# Mutating a nanobody against an MbcA/ParS/Xre antitoxin

The target is an MbcA/ParS/Xre antitoxin family protein from Oceanospirillales.

Target sequence: MTSTNAREVPDEALVLGTAIANLRPLLDLTHAELHKIIGRDRKTIARSGIEPASPSGQLATLLIRVYRSAHVLMGDDNGVIHWLNTRNKAFGRQPKELLFTTQGLVSVVSYLDAHRGKV

Starting nanobody, numbered sequentially: QVQLVQSGGGLVQAGGSLRLSCAASVRLSSIFVMGWYRQAPGKQRELVADINRRGITTYADSGKGRFTISRDNAKNTVYLQMNRLKPEDTAVYYCHAILISSGLYEAWGQGTQVTVSS

This is the structural model for those sequences.
């Protein structure tokens, strides 16, 4: 196909899109919450994926890292959901509430990574 | 490295059915999400369906209501049942898996041709 101006969606963008779409229910997030966290709506993700180097891709990668690190510490998906929704003394709130800003998301990643590293 | 071995596919008349299989070299419980993409000539590869390790399924609109994805943990195999096939379903179908460990890791199956004649 030589549709001029058409660009193929790279495999890496499709993969990240698939990963984040499947992550949403594992974190018990609504479509609206995911959109607010990463700045990309469900239909766009399904159609075009998420370019990893884009702003939305960087946020999606951080959210996957939250899941990965929390899952290591909590042992299963229900533990991750419980942790996100339980007031955490270090944050003064539920960790889930922090996911909705870039600074908050980074803070959650940093917290979890520090606890995995036994620093 | 995860290996995905596909089977099934082939030529079928419109209205017919096919079942695609994809066997993984590791336990499905270690795979974050597994599913199927397809690519028709001159088109981009597109998601068809996937299933995550909790059994939650996602379907693209093009096959919704006609396609069913399922898994058999004992056989480390994911299946795509395709019913009421249309000529527009003609494509190479690729099995795909994503794992999450220190990063995102992916594997692709070899591809299988599905041809739906009118």
């Amino acid at each position: 196909m030589t549709s001029t101006n058409a660009r193929e969606v790279p495999d890496e963008a499709l993969v990240l899109g698939t990963a984040i779409a499947n992550l949403r229910p594992l974190l018990d997030l609504t479509h609206a919450e995911l959109h607010k966290i990463i700045g990309r709506d469900r239909k766009t993700i399904a159609r075009s994926g998420i370019e990893p180097a884009s702003p939305s891709g960087q946020l999606a990668t951080l959210l996957i890292r939250v899941y990965r690190s929390a899952h290591v510490l909590m042992g299963d998906d229900n533990g991750v959901i419980h942790w996100l929704n339980t007031r955490n003394k270090a944050f003064g709130r539920q960790p889930k509430e922090l996911l909705f800003t870039t600074q908050g998301l980074v803070s959650v990643v940093s917290y979890l990574d520090a606890h995995r590293g036994k620093v | 490295q995860v290996q995905l071995v596909q089977s099934g596919g082939g030529l079928v008349q419109a209205g017919g059915s096919l079942r695609l299989s994809c066997a993984a070299s590791v336990r499905l419980s270690s795979i974050f999400v597994m599913g199927w993409y397809r690519q028709a000539p001159g088109k981009q590869r597109e998601l068809v369906a996937d299933i995550n390790r909790r059994g939650i399924t996602t379907y693209a609109d093009s096959g919704k209501g006609r396609f069913t994805i399922s898994r058999d943990n004992a056989k480390n195999t994911v299946y795509l049942q395709m019913n009421r096939l249309k000529p527009e379903d003609t494509a190479v179908y690729y099995c795909h898996a994503i794992l999450i460990s220190s990063g995102l890791y992916e594997a692709w199956g070899q591809g299988t041709q599905v041809t739906v004649s009118s």

All structures and changes in binding described here come from computation, not experiment.

## Step 1

Problem: What does G103L, in the binder's CDR3, do to the starting design, our reference?

Solution: Predicted affinity falls. G103 has no lasting target contact, and the variant cannot be placed reliably, so contacts offer no explanation.

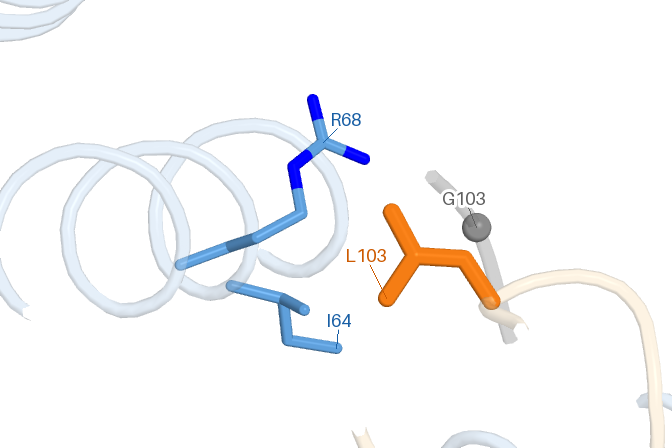
G103L overlaid on the earlier pose near I64 and R68, with the old side chain gray, the new orange and target residues blue. The close-ups each come from a single predicted structure, whose polar contacts are dashed; some don't hold up in repeat predictions, and the text doesn't count them.

## Step 2

Problem: How does R53I/I98M, spanning CDR2 and CDR3, fare?

Solution: It comes out behind in the prediction. In the reference, R53 hydrogen-bonds to target Y67 and H71, and I98 rests against target V15 and T18. The variant's pose is uncertain, and neither mutation can be singled out.

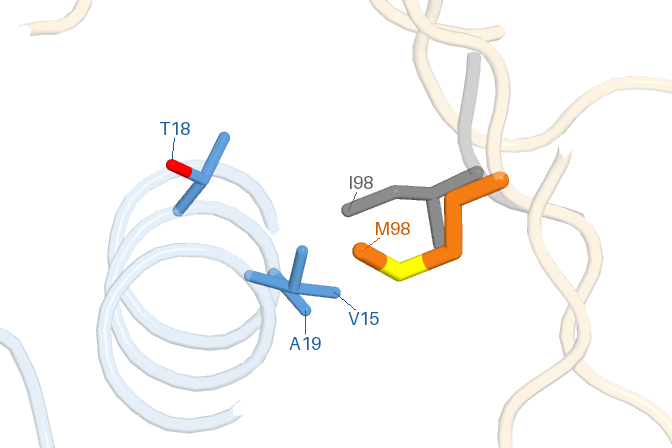
I98M beside target V15, T18 and A19.

## Step 3

Problem: And R53I by itself?

Solution: Predicted affinity rises, making this the reference. Isoleucine trades arginine's hydrogen bonds for nonpolar contact with target L26, while binder N52 gains a hydrogen bond to the backbone of target N22. CDR2 may settle better without the long, charged side chain.

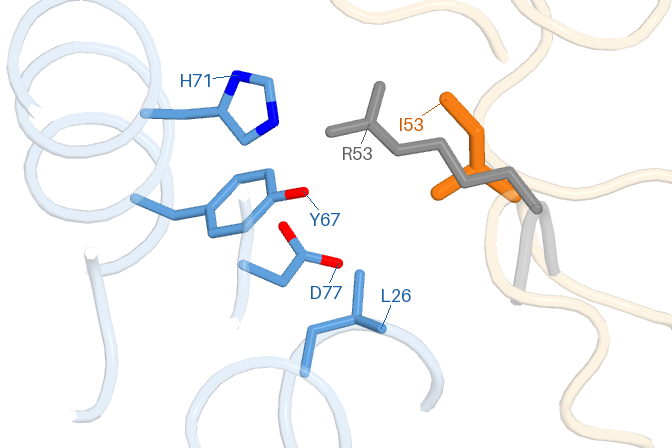
R53I with target L26, Y67, H71 and D77.

## Step 4

Problem: What follows from L104F in CDR3?

Solution: It is predicted to be strongly deleterious. L104 nestles among target V15, L16, A19 and I64, while the variant finds no dependable pose. A rigid ring may not fit this nonpolar patch.

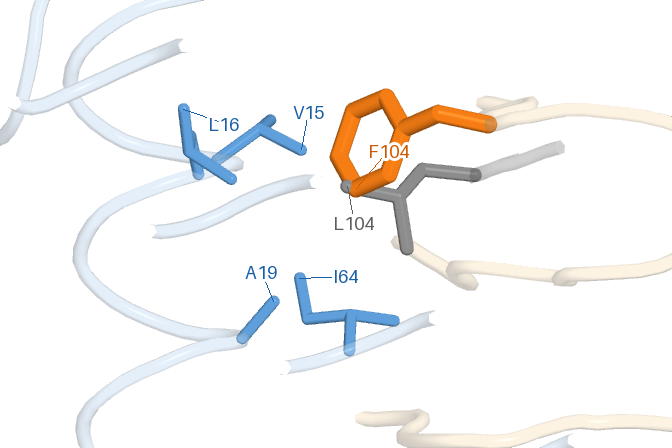
L104F among target V15, L16, A19 and I64.

## Step 5

Problem: What about F32K/S101T, in CDR1 and CDR3?

Solution: Predicted affinity falls sharply, and the pose becomes uncertain. F32 lies against target A19, N22, L23, L26 and Y67, and the backbone of binder S101 hydrogen-bonds to target R68. A charge in F32's largely nonpolar surroundings is a plausible cause, though S101T may contribute.

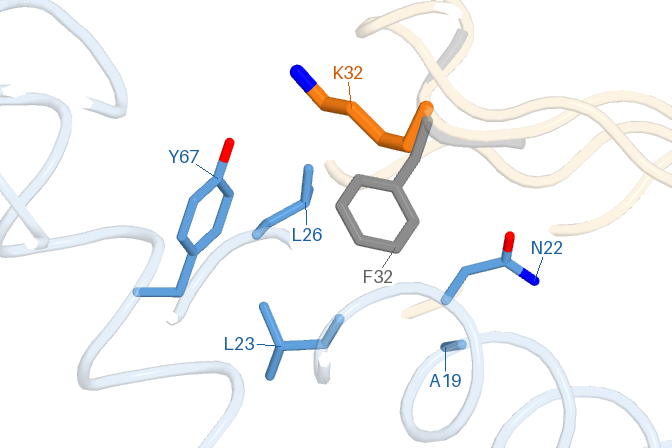
F32K on the earlier pose, with target A19, N22, L23, L26 and Y67.

## Step 6

Problem: How does Y105N, in CDR3, compare?

Solution: It comes out far behind in the prediction, with no reliable pose. Y105 makes no persistent target contact, so no lost interaction accounts for this.

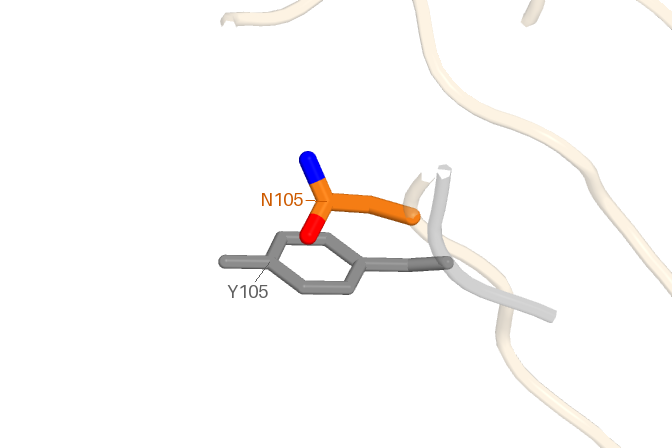
Y105N, with no target residue close enough to draw.

## Step 7

Problem: What happens with D50S/I98M, in CDR2 and CDR3?

Solution: Predicted affinity rises greatly, and both mutations enter the reference. Serine keeps aspartate's hydrogen bond to target N22. M98 retains target V15 and exchanges T18 for A19, while binder V33 and Y37 gain contact with A19 and V15, respectively.

This design differs from the step 2 variant only by D50S, so serine appears important, at least alongside M98. A small, neutral group may be easier to bury than a carboxylate.

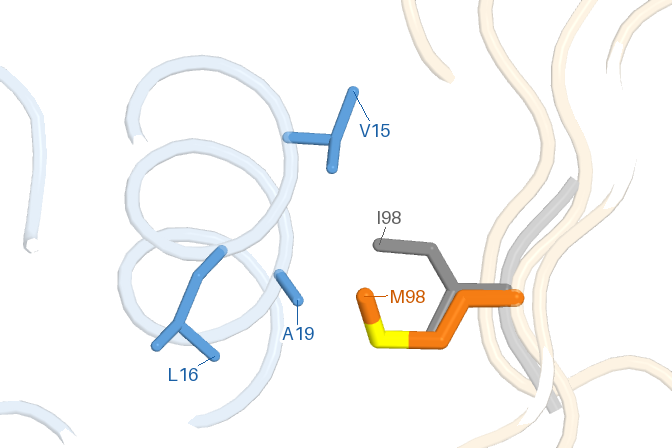
I98M with target V15, L16 and A19, the old binder overlaid on the new pose.

## Step 8

Problem: What is the effect of F32W?

Solution: The prediction puts it far behind. F32 fits against target A19, L23, L26 and Y67, but the variant has no trustworthy placement. Tryptophan's larger ring system probably crowds the site.

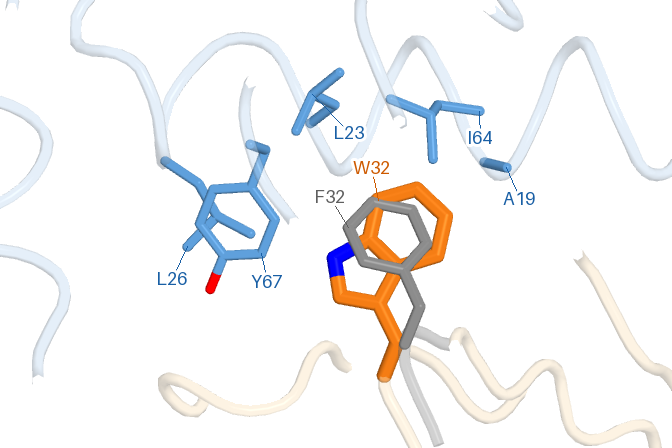
F32W among target A19, L23, L26, I64 and Y67.

## Step 9

Problem: Where does F32R/S101G land?

Solution: The pair is predicted to be strongly deleterious, and its pose is unresolved. Arginine brings charge to F32's nonpolar site, while glycine may loosen CDR3 where S101 grazes target R68. Their effects cannot be separated.

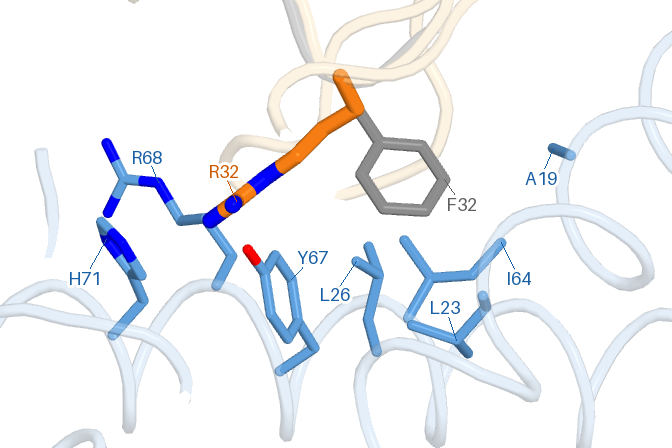
F32R on the earlier pose, with target residues including L23, L26, Y67 and R68.

## Step 10

Problem: What does S50K/I53L do in CDR2?

Solution: Predicted affinity drops steeply, leaving no credible pose. S50 hydrogen-bonds to target N22, and I53 only brushes target L26 and Y67. Long, charged lysine is the more drastic substitution, but neither is tested alone.

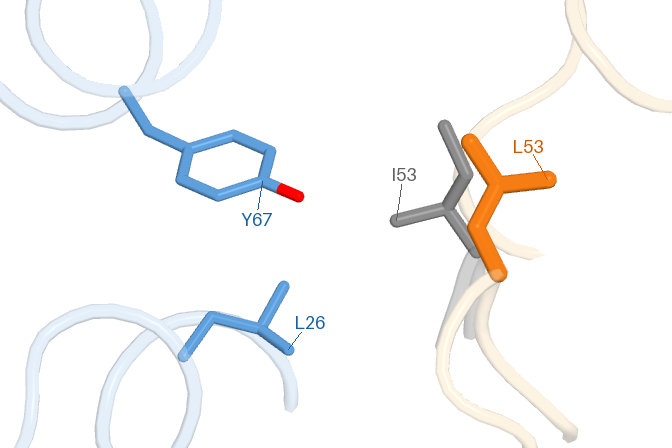
I53L on the earlier pose, near target L26 and Y67.

## Step 11

Problem: How does Y105N fare on the present reference?

Solution: It comes out ahead in the prediction and is carried forward. Neither residue contacts the target steadily. Elsewhere, binder F32 gains contact with target I64, binder I100 loses it, and binder R54 packs less against target D77. The effect seems indirect and, given step 6, dependent on D50S/I98M being present.

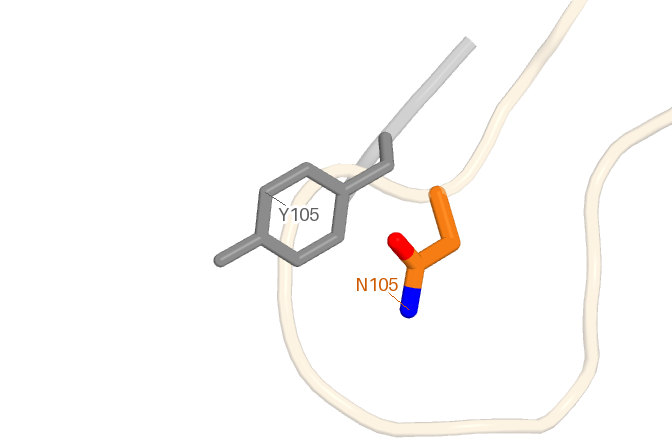
Y105N, with no target residue within drawing range.

## Step 12

Problem: What comes of F32I/N52L, in CDR1 and CDR2?

Solution: Predicted affinity falls heavily, and the binder cannot be positioned with confidence. Isoleucine removes the ring from F32's site, while leucine cannot reproduce a side-chain hydrogen bond from binder N52 to the backbone of target N22. Either could matter.

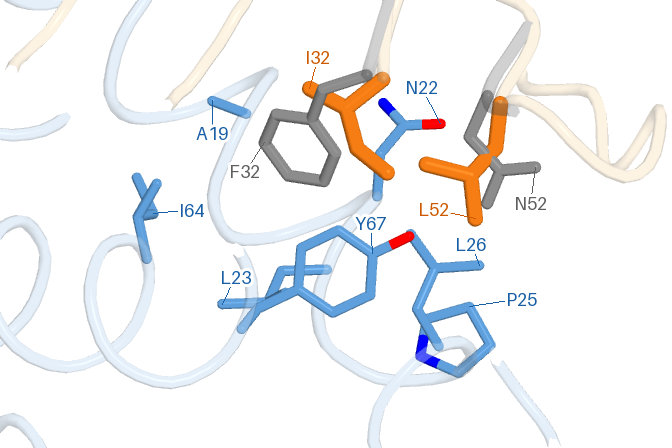
F32I/N52L on the earlier pose, with target residues including N22, L26 and Y67.

## Step 13

Problem: What does S101A do in CDR3?

Solution: It is predicted to be neutral, so the reference stays. Serine and alanine both merely skim target R68, suggesting that the hydroxyl contributes little.

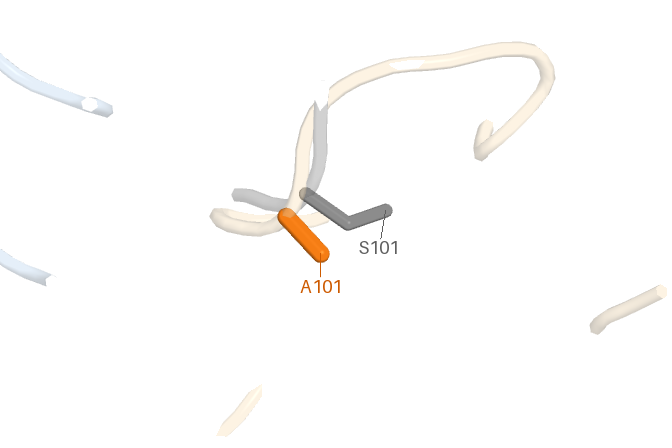
S101A, with no target residue near enough to show.

## Step 14

Problem: How does R54N, in CDR2, compare?

Solution: The prediction places it behind. Asparagine still touches target L26, but the salt bridge to target D77 becomes a hydrogen bond, and the bond to target P25's backbone disappears. Arginine's charge and reach both seem useful.

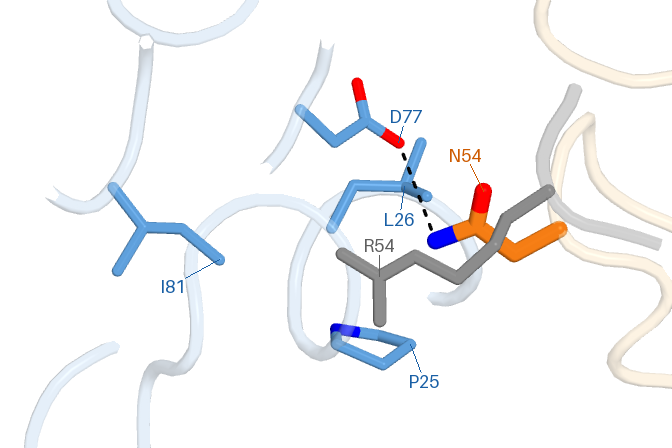
R54N with target P25, L26, D77 and I81.

## Step 15

Problem: What about S50D/E106S, in CDR2 and CDR3?

Solution: Predicted affinity falls. D50 still hydrogen-bonds to target N22, but binder N52 shifts its bond off that residue's backbone, and binder V33 loses target A19. S106 gives up glutamate's marginal contact with target V15. This fits a preference for serine at 50 without isolating it.

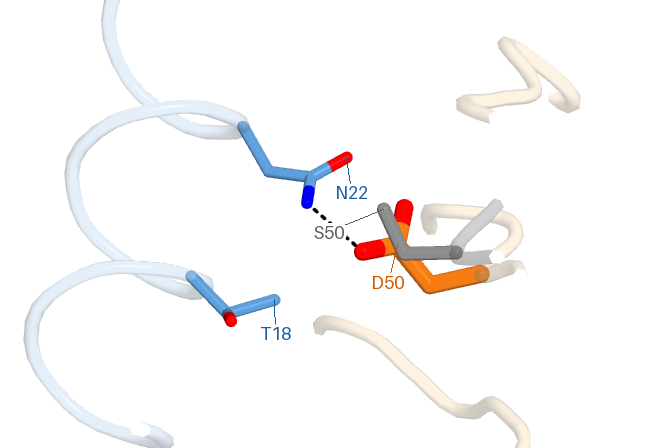
S50D beside target T18 and N22.

## Step 16

Problem: What results from G103I?

Solution: Predicted affinity is about unchanged, and the reference stands. Isoleucine reaches target T61 and I64, but binder F32 loses I64 and binder R54 loses its bond to target P25, so gains and losses may cancel. Leucine's setback in step 1 came on a different background and does not rule out bulk here.

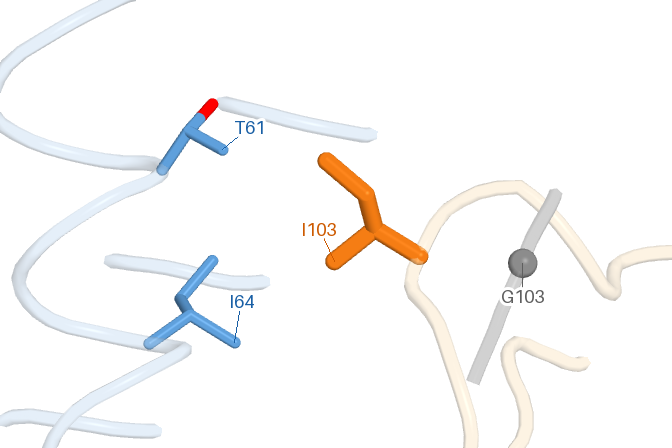
G103I with target T61 and I64, the old binder overlaid on the new pose.

## Step 17

Problem: What does F32I do alone?

Solution: It comes out level in the prediction and is not adopted. Isoleucine keeps target Y67 and adds R68, but gives up A19, L23, L26 and I64. Binder M98 picks up I64, perhaps compensating. The ring thus seems dispensable, which implicates N52L in step 12, alone or in combination.

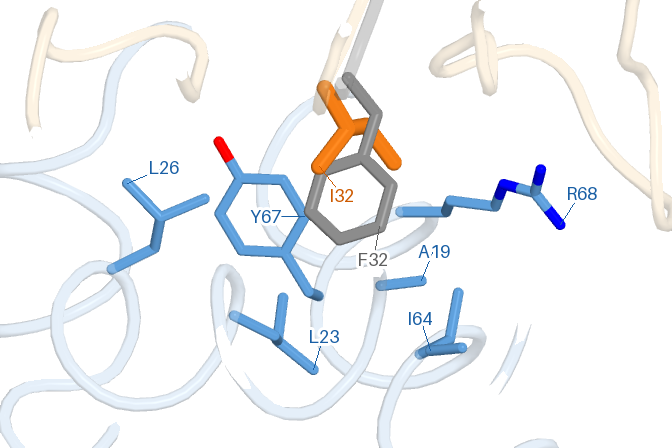
F32I with target A19, L23, L26, I64, Y67 and R68.

## Step 18

Problem: How does I100K, in CDR3, fare?

Solution: It is predicted to be strongly deleterious. I100 leans against target R68 and hydrogen-bonds to it through the backbone, whereas lysine hardly meets it. Binder F32 also loses target I64, and binder R54 its bond to target P25. Repulsion between lysine and R68 is a likely cause.

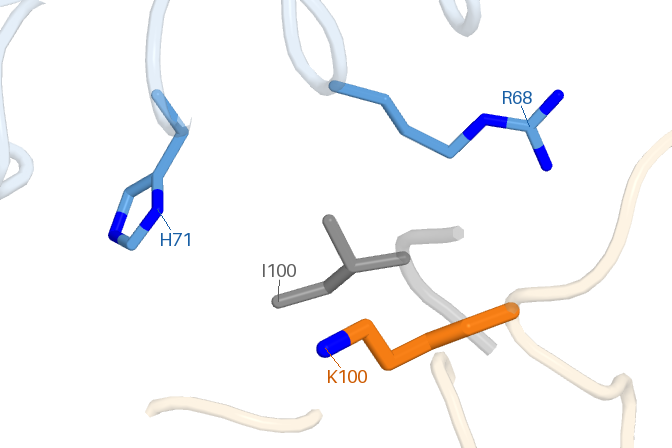
I100K near target R68 and H71.

## What the target wants

The best design is the reference from step 11, carrying D50S/R53I/I98M/Y105N. It comes out far ahead of the start in the prediction, with a confidently modelled interface.

Final sequence: QVQLVQSGGGLVQAGGSLRLSCAASVRLSSIFVMGWYRQAPGKQRELVASINIRGITTYADSGKGRFTISRDNAKNTVYLQMNRLKPEDTAVYYCHAMLISSGLNEAWGQGTQVTVSS

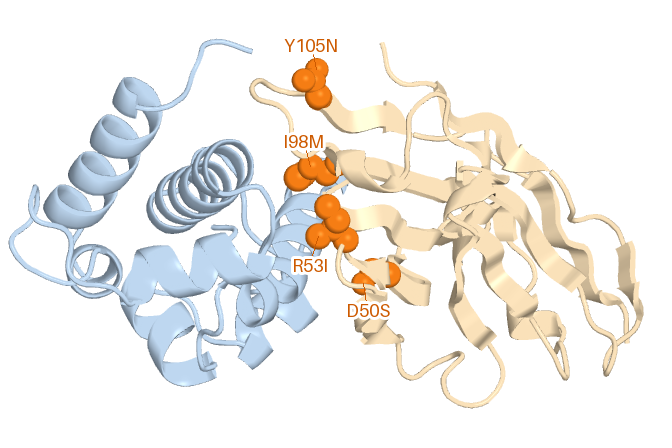
The final complex, with the target pale blue, the binder pale orange and mutated side chains as orange spheres.

The predictions favor moderately sized nonpolar side chains against the target's helices: phenylalanine or isoleucine at binder position 32, isoleucine at 53 and 100, leucine at 104, and methionine at 98 when paired with S50. They favor polar partners at specific points: binder S50 and N52 for target N22, and binder R54 for target D77. Framework Y37, Q44 and R45, never varied, add hydrogen bonds to target T18 and V9 and a salt bridge to target D11.

Binder positions 101 and 103 tolerate alanine and isoleucine without predicted gain, and N105 is favored only with S50 and M98. The predictions argue against larger aromatics at 32 and 104, lysine at 100 and shortening R54. Less certainly, since these come from paired mutations, they disfavor charge at 32 or 50 and leucine at 52.